Side-chain recognition in a minibinder for small nuclear ribonucleoprotein G

The target was small nuclear ribonucleoprotein G: MSKAHPPELKKFMDKKLSLKLNGGRHVQGILRGFDPFMNFVIDECVEMATSGQQNNIGMVVIRGNSIIILEALELV

The starting binder was a 77-residue miniprotein: MRRRRAEEADGDIVPARSPRDALRIHARRLRRRYGAAIARAFRRLVREEFGGMPDDQVRAGLRLLFRVFAEEVRRAQ

Computed backbone of the complex, before any changes:
């Protein structure tokens, strides 16, 4: 039968997410929007540096193709 | 002059200075990947919904904006 279904991103709107990206980068932030072309707008984005330092980036646009793991930090 | 062309660097994470700046970046990506018509539609929607509004109101309206845009894209297909 078919492959796994894509997650219902609508349920993650305004929820805090953890995103692991290509190149081993890790960010957390609030999902504010996405489009049918897999672009994401993340608010209050914080990057977790490998040094343990946390860098507040604010609002960002993230390319969906760069996301390896998307995880909700709240019940969905 | 030549600096404008260097602004086209596409990273996986593009910081935005404001919610409106994020929408401008988004429109640029739409134009680059999918053409001027869909980017124009997106920019028109942003203008209609948020023209002249402060950043806090733009931020608060992002959920609705992207829902309306997705509906418009689906309807055009």
């Amino acid at each position: 039968m078919s492959k796994a279904h894509p997650p219902e991103l609508k349920k993650f709107m305004d929820k805090k997410l953890s995103l692991k990206l290509n190149g081993g980068r890790h960010v957390q932030g609030i999902l504010r929007g996405f489009d049918p072309f897999m672009n994401f707008v993340i608010d209050e984005c914080v990057e977790m540096a490998t040094s343990g330092q946390q860098n507040n980036i604010g609002m960002v646009v993230i390319r969906g193709n760069s996301i390896i793991i998307l995880e909700a930090l709240e019940l969905v | 002059m030549r600096r404008r062309r260097a602004e086209e660097a596409d990273g996986d994470i593009v910081p935005a200075r404001s919610p409106r700046d994020a929408l401008r970046i988004h429109a640029r990506r739409l134009r680059r990947r999918y053409g001027a018509a869909i980017a124009r539609a997106f920019r028109r929607l942003v203008r209609e919904e948020f023209g002249g509004m402060p950043d806090d109101q733009v931020r608060a309206g992002l959920r609705l904006l992207f829902r309306v845009f997705a509906e418009e894209v689906r309807r055009a297909q």

The site had two adjoining parts. In one, binder residues D12, V14 and A16 formed backbone hydrogen bonds with target R63, V61 and M59, pairing a short strand with a strand of the target. In the other, the binder's helices covered the target from R32 to D43, including a loop bearing the nonpolar P36 and F37. Salt bridges joined binder R59 and R63 to target D43 and D14, respectively.

All structures and effects described here were computed predictions rather than measurements. Each mutant was made from, and compared with, the best design so far, called the reference.

The mutation Y34Q replaced a tyrosine in the binder's second helix that lay against target F37. Computed binding went up, and the mutant became the reference. Glutamine still touched F37, so this contact did not require an aromatic partner. A smaller, polar side chain may have suited the edge of the loop, although the contacts alone did not explain the gain.

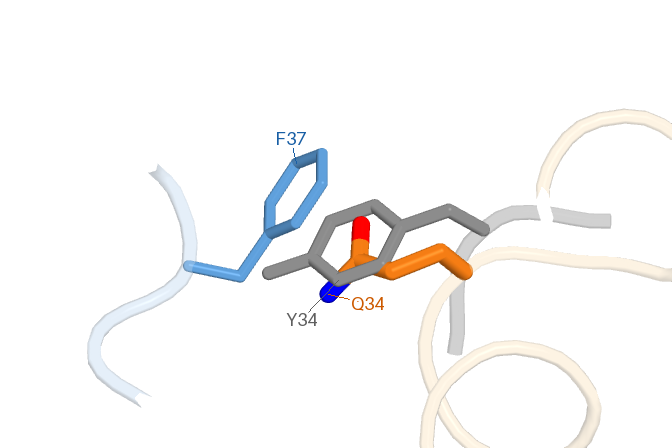
Y34Q beside target F37, with the old side chain in gray, the new one in orange and the target residue in blue. Throughout, dashed lines are the polar contacts of just the one model drawn; only those that persist from model to model count as bonds in the text.

In the binder's fourth helix, V73 rested on target P36 and F37, and V73F enlarged it to an aromatic ring. The mutant was predicted to bind more weakly, and valine stayed. Phenylalanine reached the same target residues, but binder F69, one turn away, lost contact with target D35. The larger group may have crowded its neighbor.

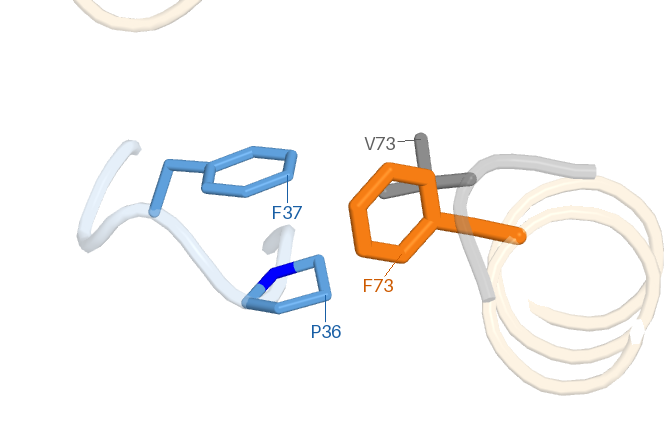
V73F with target P36 and F37.

V14Y altered the binder strand at a valine whose backbone was hydrogen bonded to target V61. Computed binding was essentially unchanged, and the mutation was not kept. Tyrosine preserved the backbone bond and added packing against target V61 and R63. Meanwhile, binder I13, A16 and H26 lost their packing with target I62, M59 and N39, respectively, which perhaps offset the addition.

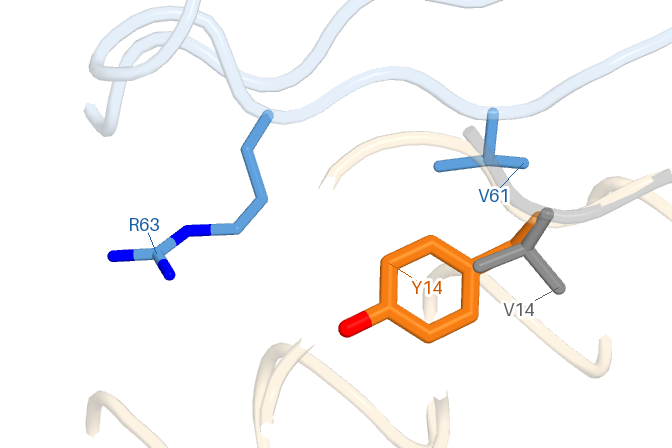
V14Y with target V61 and R63.

Binder I25, in the second helix, leaned on target V61. With I25M, computed binding went down sharply, so isoleucine was retained. Methionine found no stable contact with the target. Both residues are hydrophobic, but the branched isoleucine has fewer conformations available and probably presented a better-defined surface to the valine.

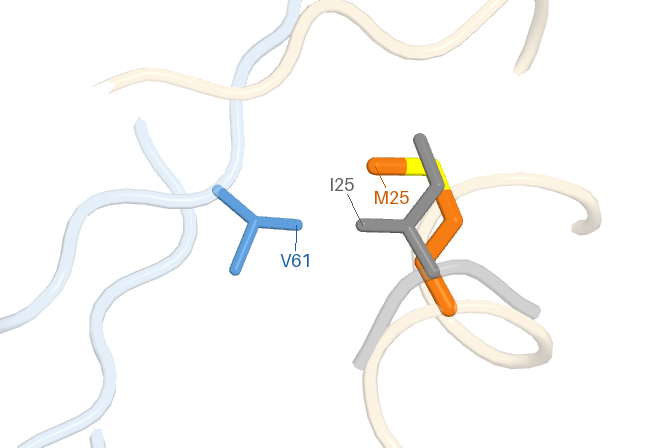
I25M near target V61.

F69M exchanged a ring in the binder's fourth helix, which lay over target D35, for a flexible thioether chain. This mutant was predicted to bind much more weakly and was set aside. Methionine still reached D35, but binder I38 no longer met target F37. The broad ring may have helped to position the helices around the target loop.

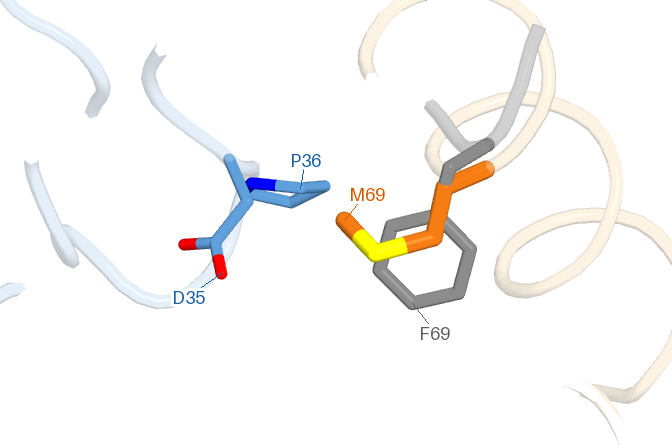
F69M with target D35 and P36.

On the binder strand, I13 contacted target L21, R25, V60 and I62. The mutation I13L moved the branch point of the side chain without changing its size. Computed binding rose, and I13L joined Y34Q in the reference. Leucine touched only V60 and I62, and binder D12 lost its hydrogen bond to target S66. These losses offered no explanation for the improvement, though leucine may have fitted the paired strands with less strain.

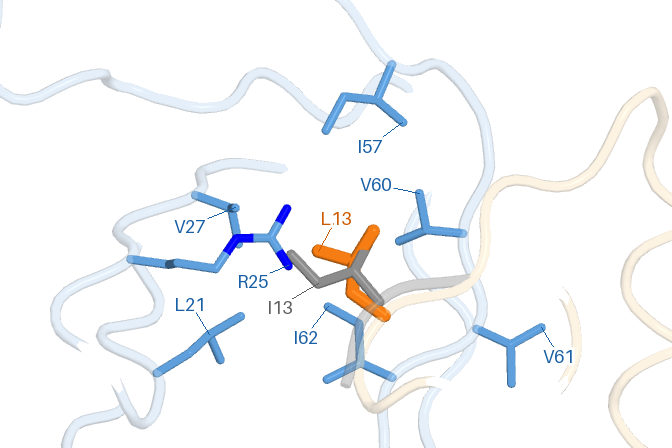
I13L among target L21, R25, V60, I62 and neighboring residues.

R33F removed a positive charge from the binder's second helix, where the arginine stood close to the similarly charged target R63. Predicted binding stayed about level, and the reference was retained. The new ring packed against R63, while binder R29 parted from target V61 and binder F69 from target F37. Any relief of repulsion may have been balanced by these losses.

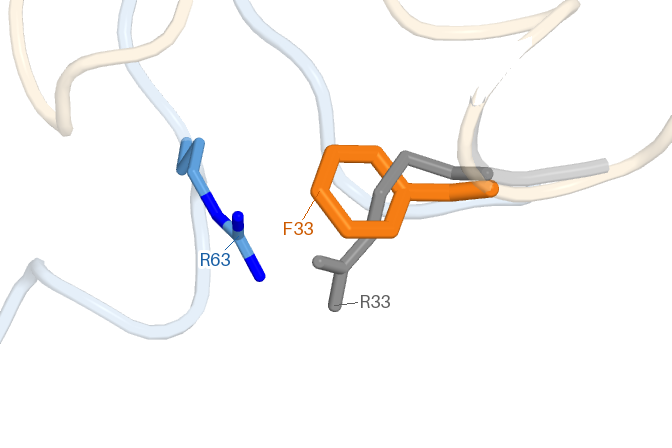
R33F beside target R63.

R33A cut the same binder arginine, next to target R63, back to a methyl group. Computed binding went down, and arginine again stayed. Alanine made no persistent target contact, and binder F69 lost its contact with target F37. Taken with R33F, this suggested that a large side chain was useful here and that removing the charge was not enough to help.

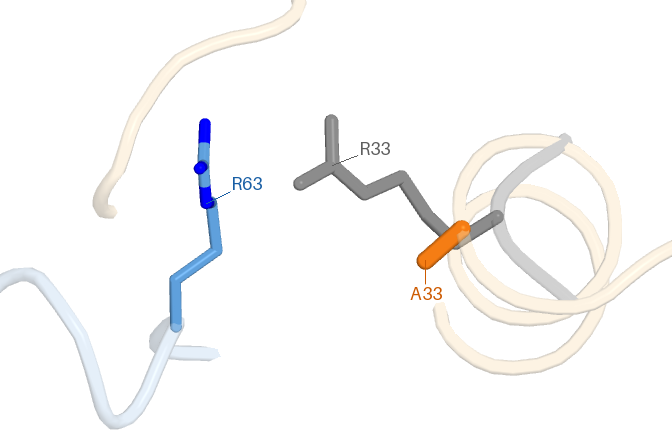
R33A beside target R63.

In the binder's third helix, I38 touched target F37, and I38V shortened it by one carbon. There was little change in computed binding, and the mutation was not carried forward. Valine still reached F37, while binder R29 shifted from target V61 to N39. Either branched side chain appeared sufficient to cover this part of the ring.

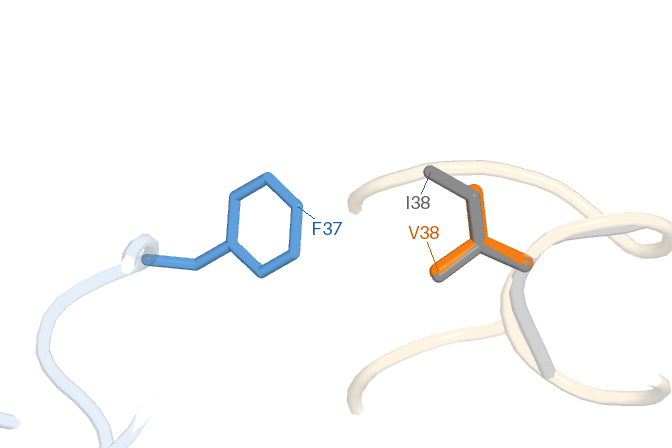
I38V near target F37.

Binder F66 projected from the fourth helix across target G33, F34, D35 and V41. F66N put a small polar amide in its place. Computed binding fell steeply, and phenylalanine was kept. The mutant could not be placed reliably on the target, so its contacts were unknown. A flat ring is well suited to lying over the backbone at a glycine, and asparagine probably could not supply that nonpolar cover.

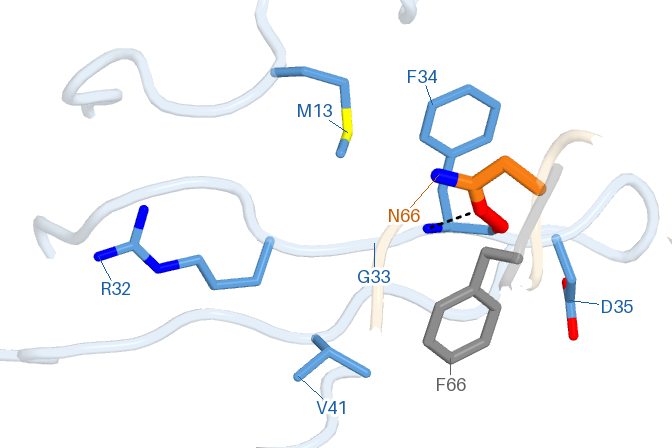
F66N with target G33, F34, D35, V41 and nearby residues.

V14E placed an acidic side chain at the binder strand position that paired with the backbone of target V61. The mutant was predicted to bind about as tightly as the reference and was not adopted. The backbone bond persisted. Binder R29 moved away from the like charge of target R63, and binder F69 lost touch with target F37. Since valine, tyrosine and glutamate all fared similarly, this position seemed to act mainly through its backbone.

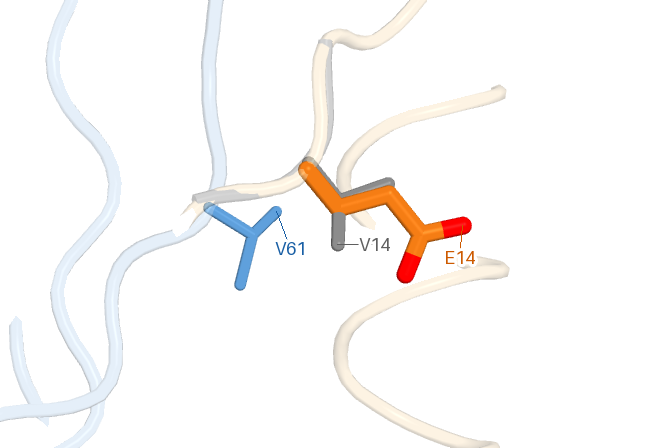
V14E beside target V61.

Binder R59, in the fourth helix, formed a salt bridge with target D43 and lay against target M59, though it was also near the positive target R32. The mutant R59F was predicted to bind far more weakly, and the arginine remained. Phenylalanine touched R32, D43 and M59 but could not form the salt bridge. Elsewhere, the binder gained contacts at D12 and L13 and lost others at R29 and L62. Leaving the target carboxylate beside a nonpolar ring, without its charged partner, was the likeliest cost.

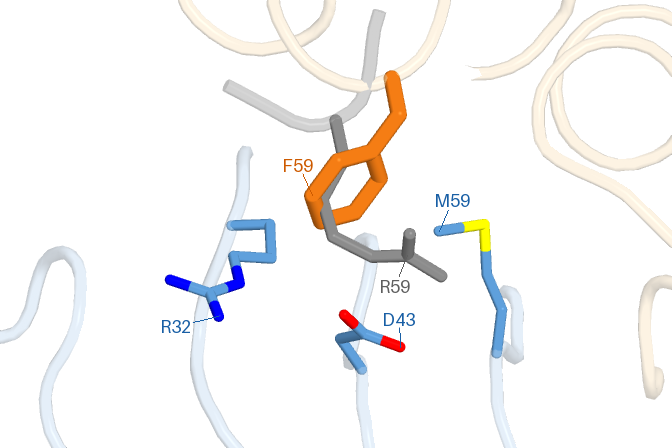
R59F with target R32, D43 and M59.

Q34L replaced the binder glutamine adjoining target F37 with a hydrophobic residue of similar size. Computed binding dropped markedly, so glutamine was retained. Leucine maintained the contact, but binder F66 separated from target F34, and binder F69 from target D35 and F37. With both tyrosine and leucine ranking below glutamine, a more hydrophobic group here may have altered how the helices settled around the loop.

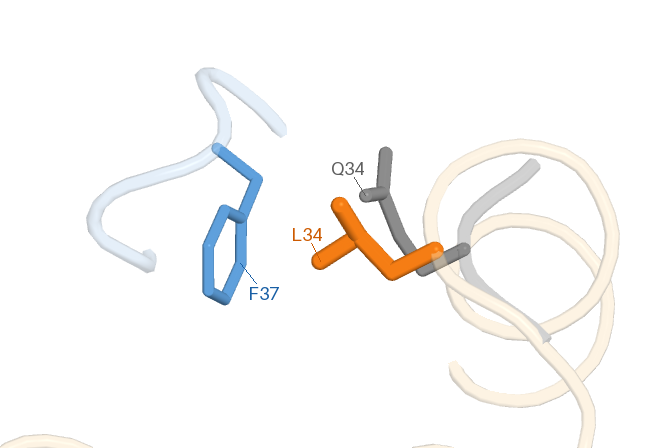
Q34L beside target F37.

Near the start of the binder's second helix, P19 sat against target M59. The mutation P19M sent computed binding down by a large margin and was discarded. Methionine reached target V41 as well as M59, but binder A22 lost its packing with target M59, as did binder R59 with target D43. The compact, rigid proline probably allowed a close approach that the longer chain disturbed.

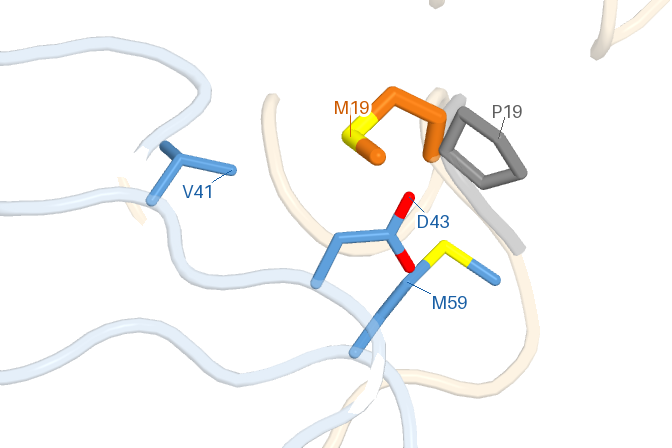
P19M with target V41, D43 and M59.

L62W introduced a bulky indole into the binder's fourth helix, where leucine had contacted target R32. Much weaker binding was predicted, and leucine stayed. Tryptophan spread across target R32, V41 and M59, while binder R29 drew away from target V61 and R63. The ring may have acted as a wedge, enlarging its own contact at the expense of the overall fit.

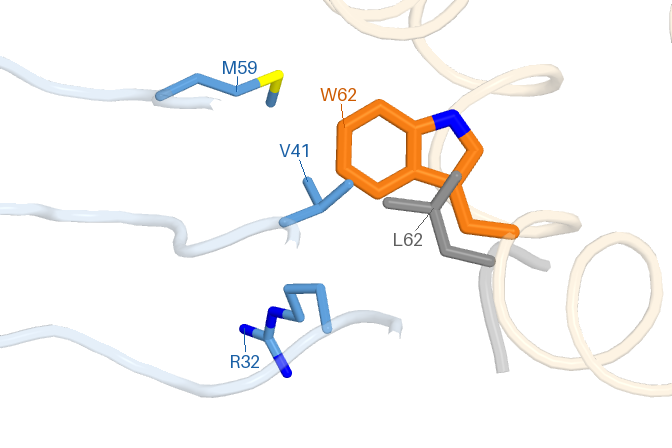
L62W with target R32, V41 and M59.

Binder S18, in the loop leading into the second helix, only grazed target M59. With S18V, computed binding went down greatly, and serine was kept. No dependable arrangement of the complex emerged, and the slight original contact did not account for so large an effect. Serine often caps the start of a helix through its hydroxyl group, so valine may have disrupted the binder's own structure.

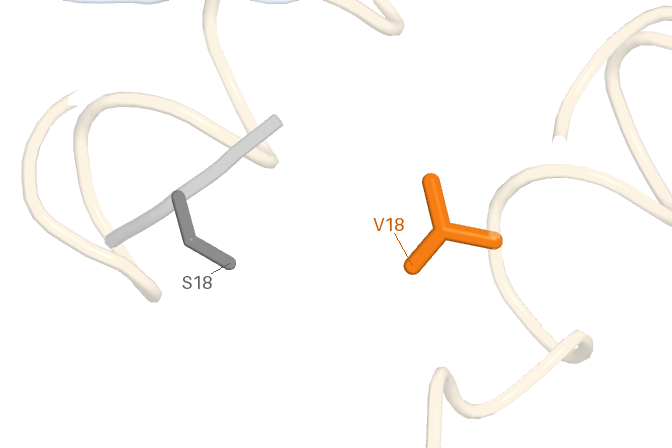
S18V, with the mutant laid onto the pose of the reference.

H26I replaced a histidine in the binder's second helix that was hydrogen bonded to target D35 and lay against D35 and N39. The mutant was predicted to bind much more tightly and became the reference. Isoleucine gave up D35, kept N39 and reached target V61. Binder R29 left V61, escaped the close charge apposition with target R63 and formed a hydrogen bond to N39. Binder F69 gained contact with target P36, while binder R59 lost its packing against target D43 but kept the salt bridge. Nonpolar cover for V61 and a polar partner for R29 probably outweighed the lost histidine bond.

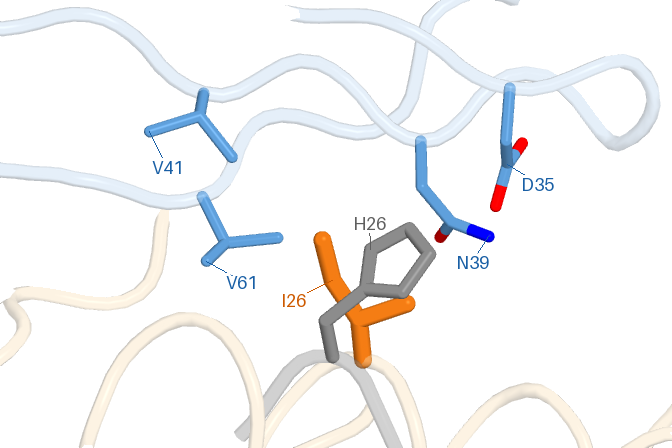
H26I with target D35, N39, V41 and V61.

The best design overall carried I13L, H26I and Y34Q, and was predicted to bind far more tightly than the starting binder. Its sequence was: MRRRRAEEADGDLVPARSPRDALRIIARRLRRRQGAAIARAFRRLVREEFGGMPDDQVRAGLRLLFRVFAEEVRRAQ

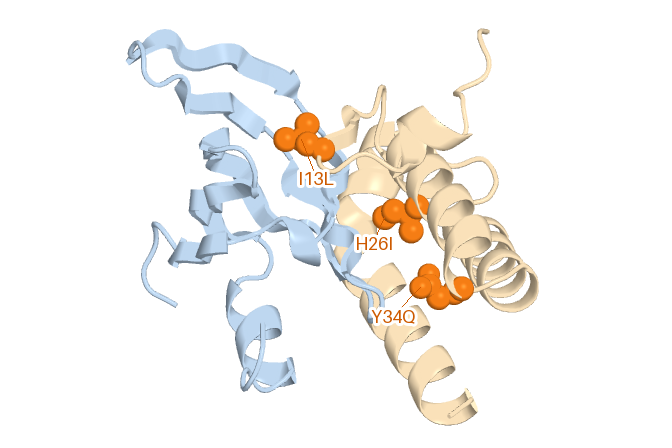
The final complex, with the target in pale blue, the binder in pale orange and the side chains changed by I13L, H26I and Y34Q as orange spheres.

Against this target, the predictions favored a binder that paired its backbone with target M59, V61 and R63 and surrounded that segment with compact nonpolar side chains. Binder L13 met target V60 and I62, binder P19 and A22 met target M59, and binder I25 and I26 met target V61. Along target G33 to F37, they favored aromatic rings at binder positions 66 and 69, modest branched residues at 38 and 73, and polar glutamine at 34. Arginine was preferred at binder position 59, opposite target D43, as were serine at 18 and a large side chain at 33, whereas position 14 tolerated quite different residues.

The changes to avoid, by the same predictions, were added bulk at binder positions 19, 62 and 73, flexible methionine at 25 or 69, leucine at 34, valine at 18, and loss of the ring at 66 or the salt bridge at 59. Reaching more of the target did not in itself raise computed binding, which appeared to depend more on each side chain fitting well with its neighbors.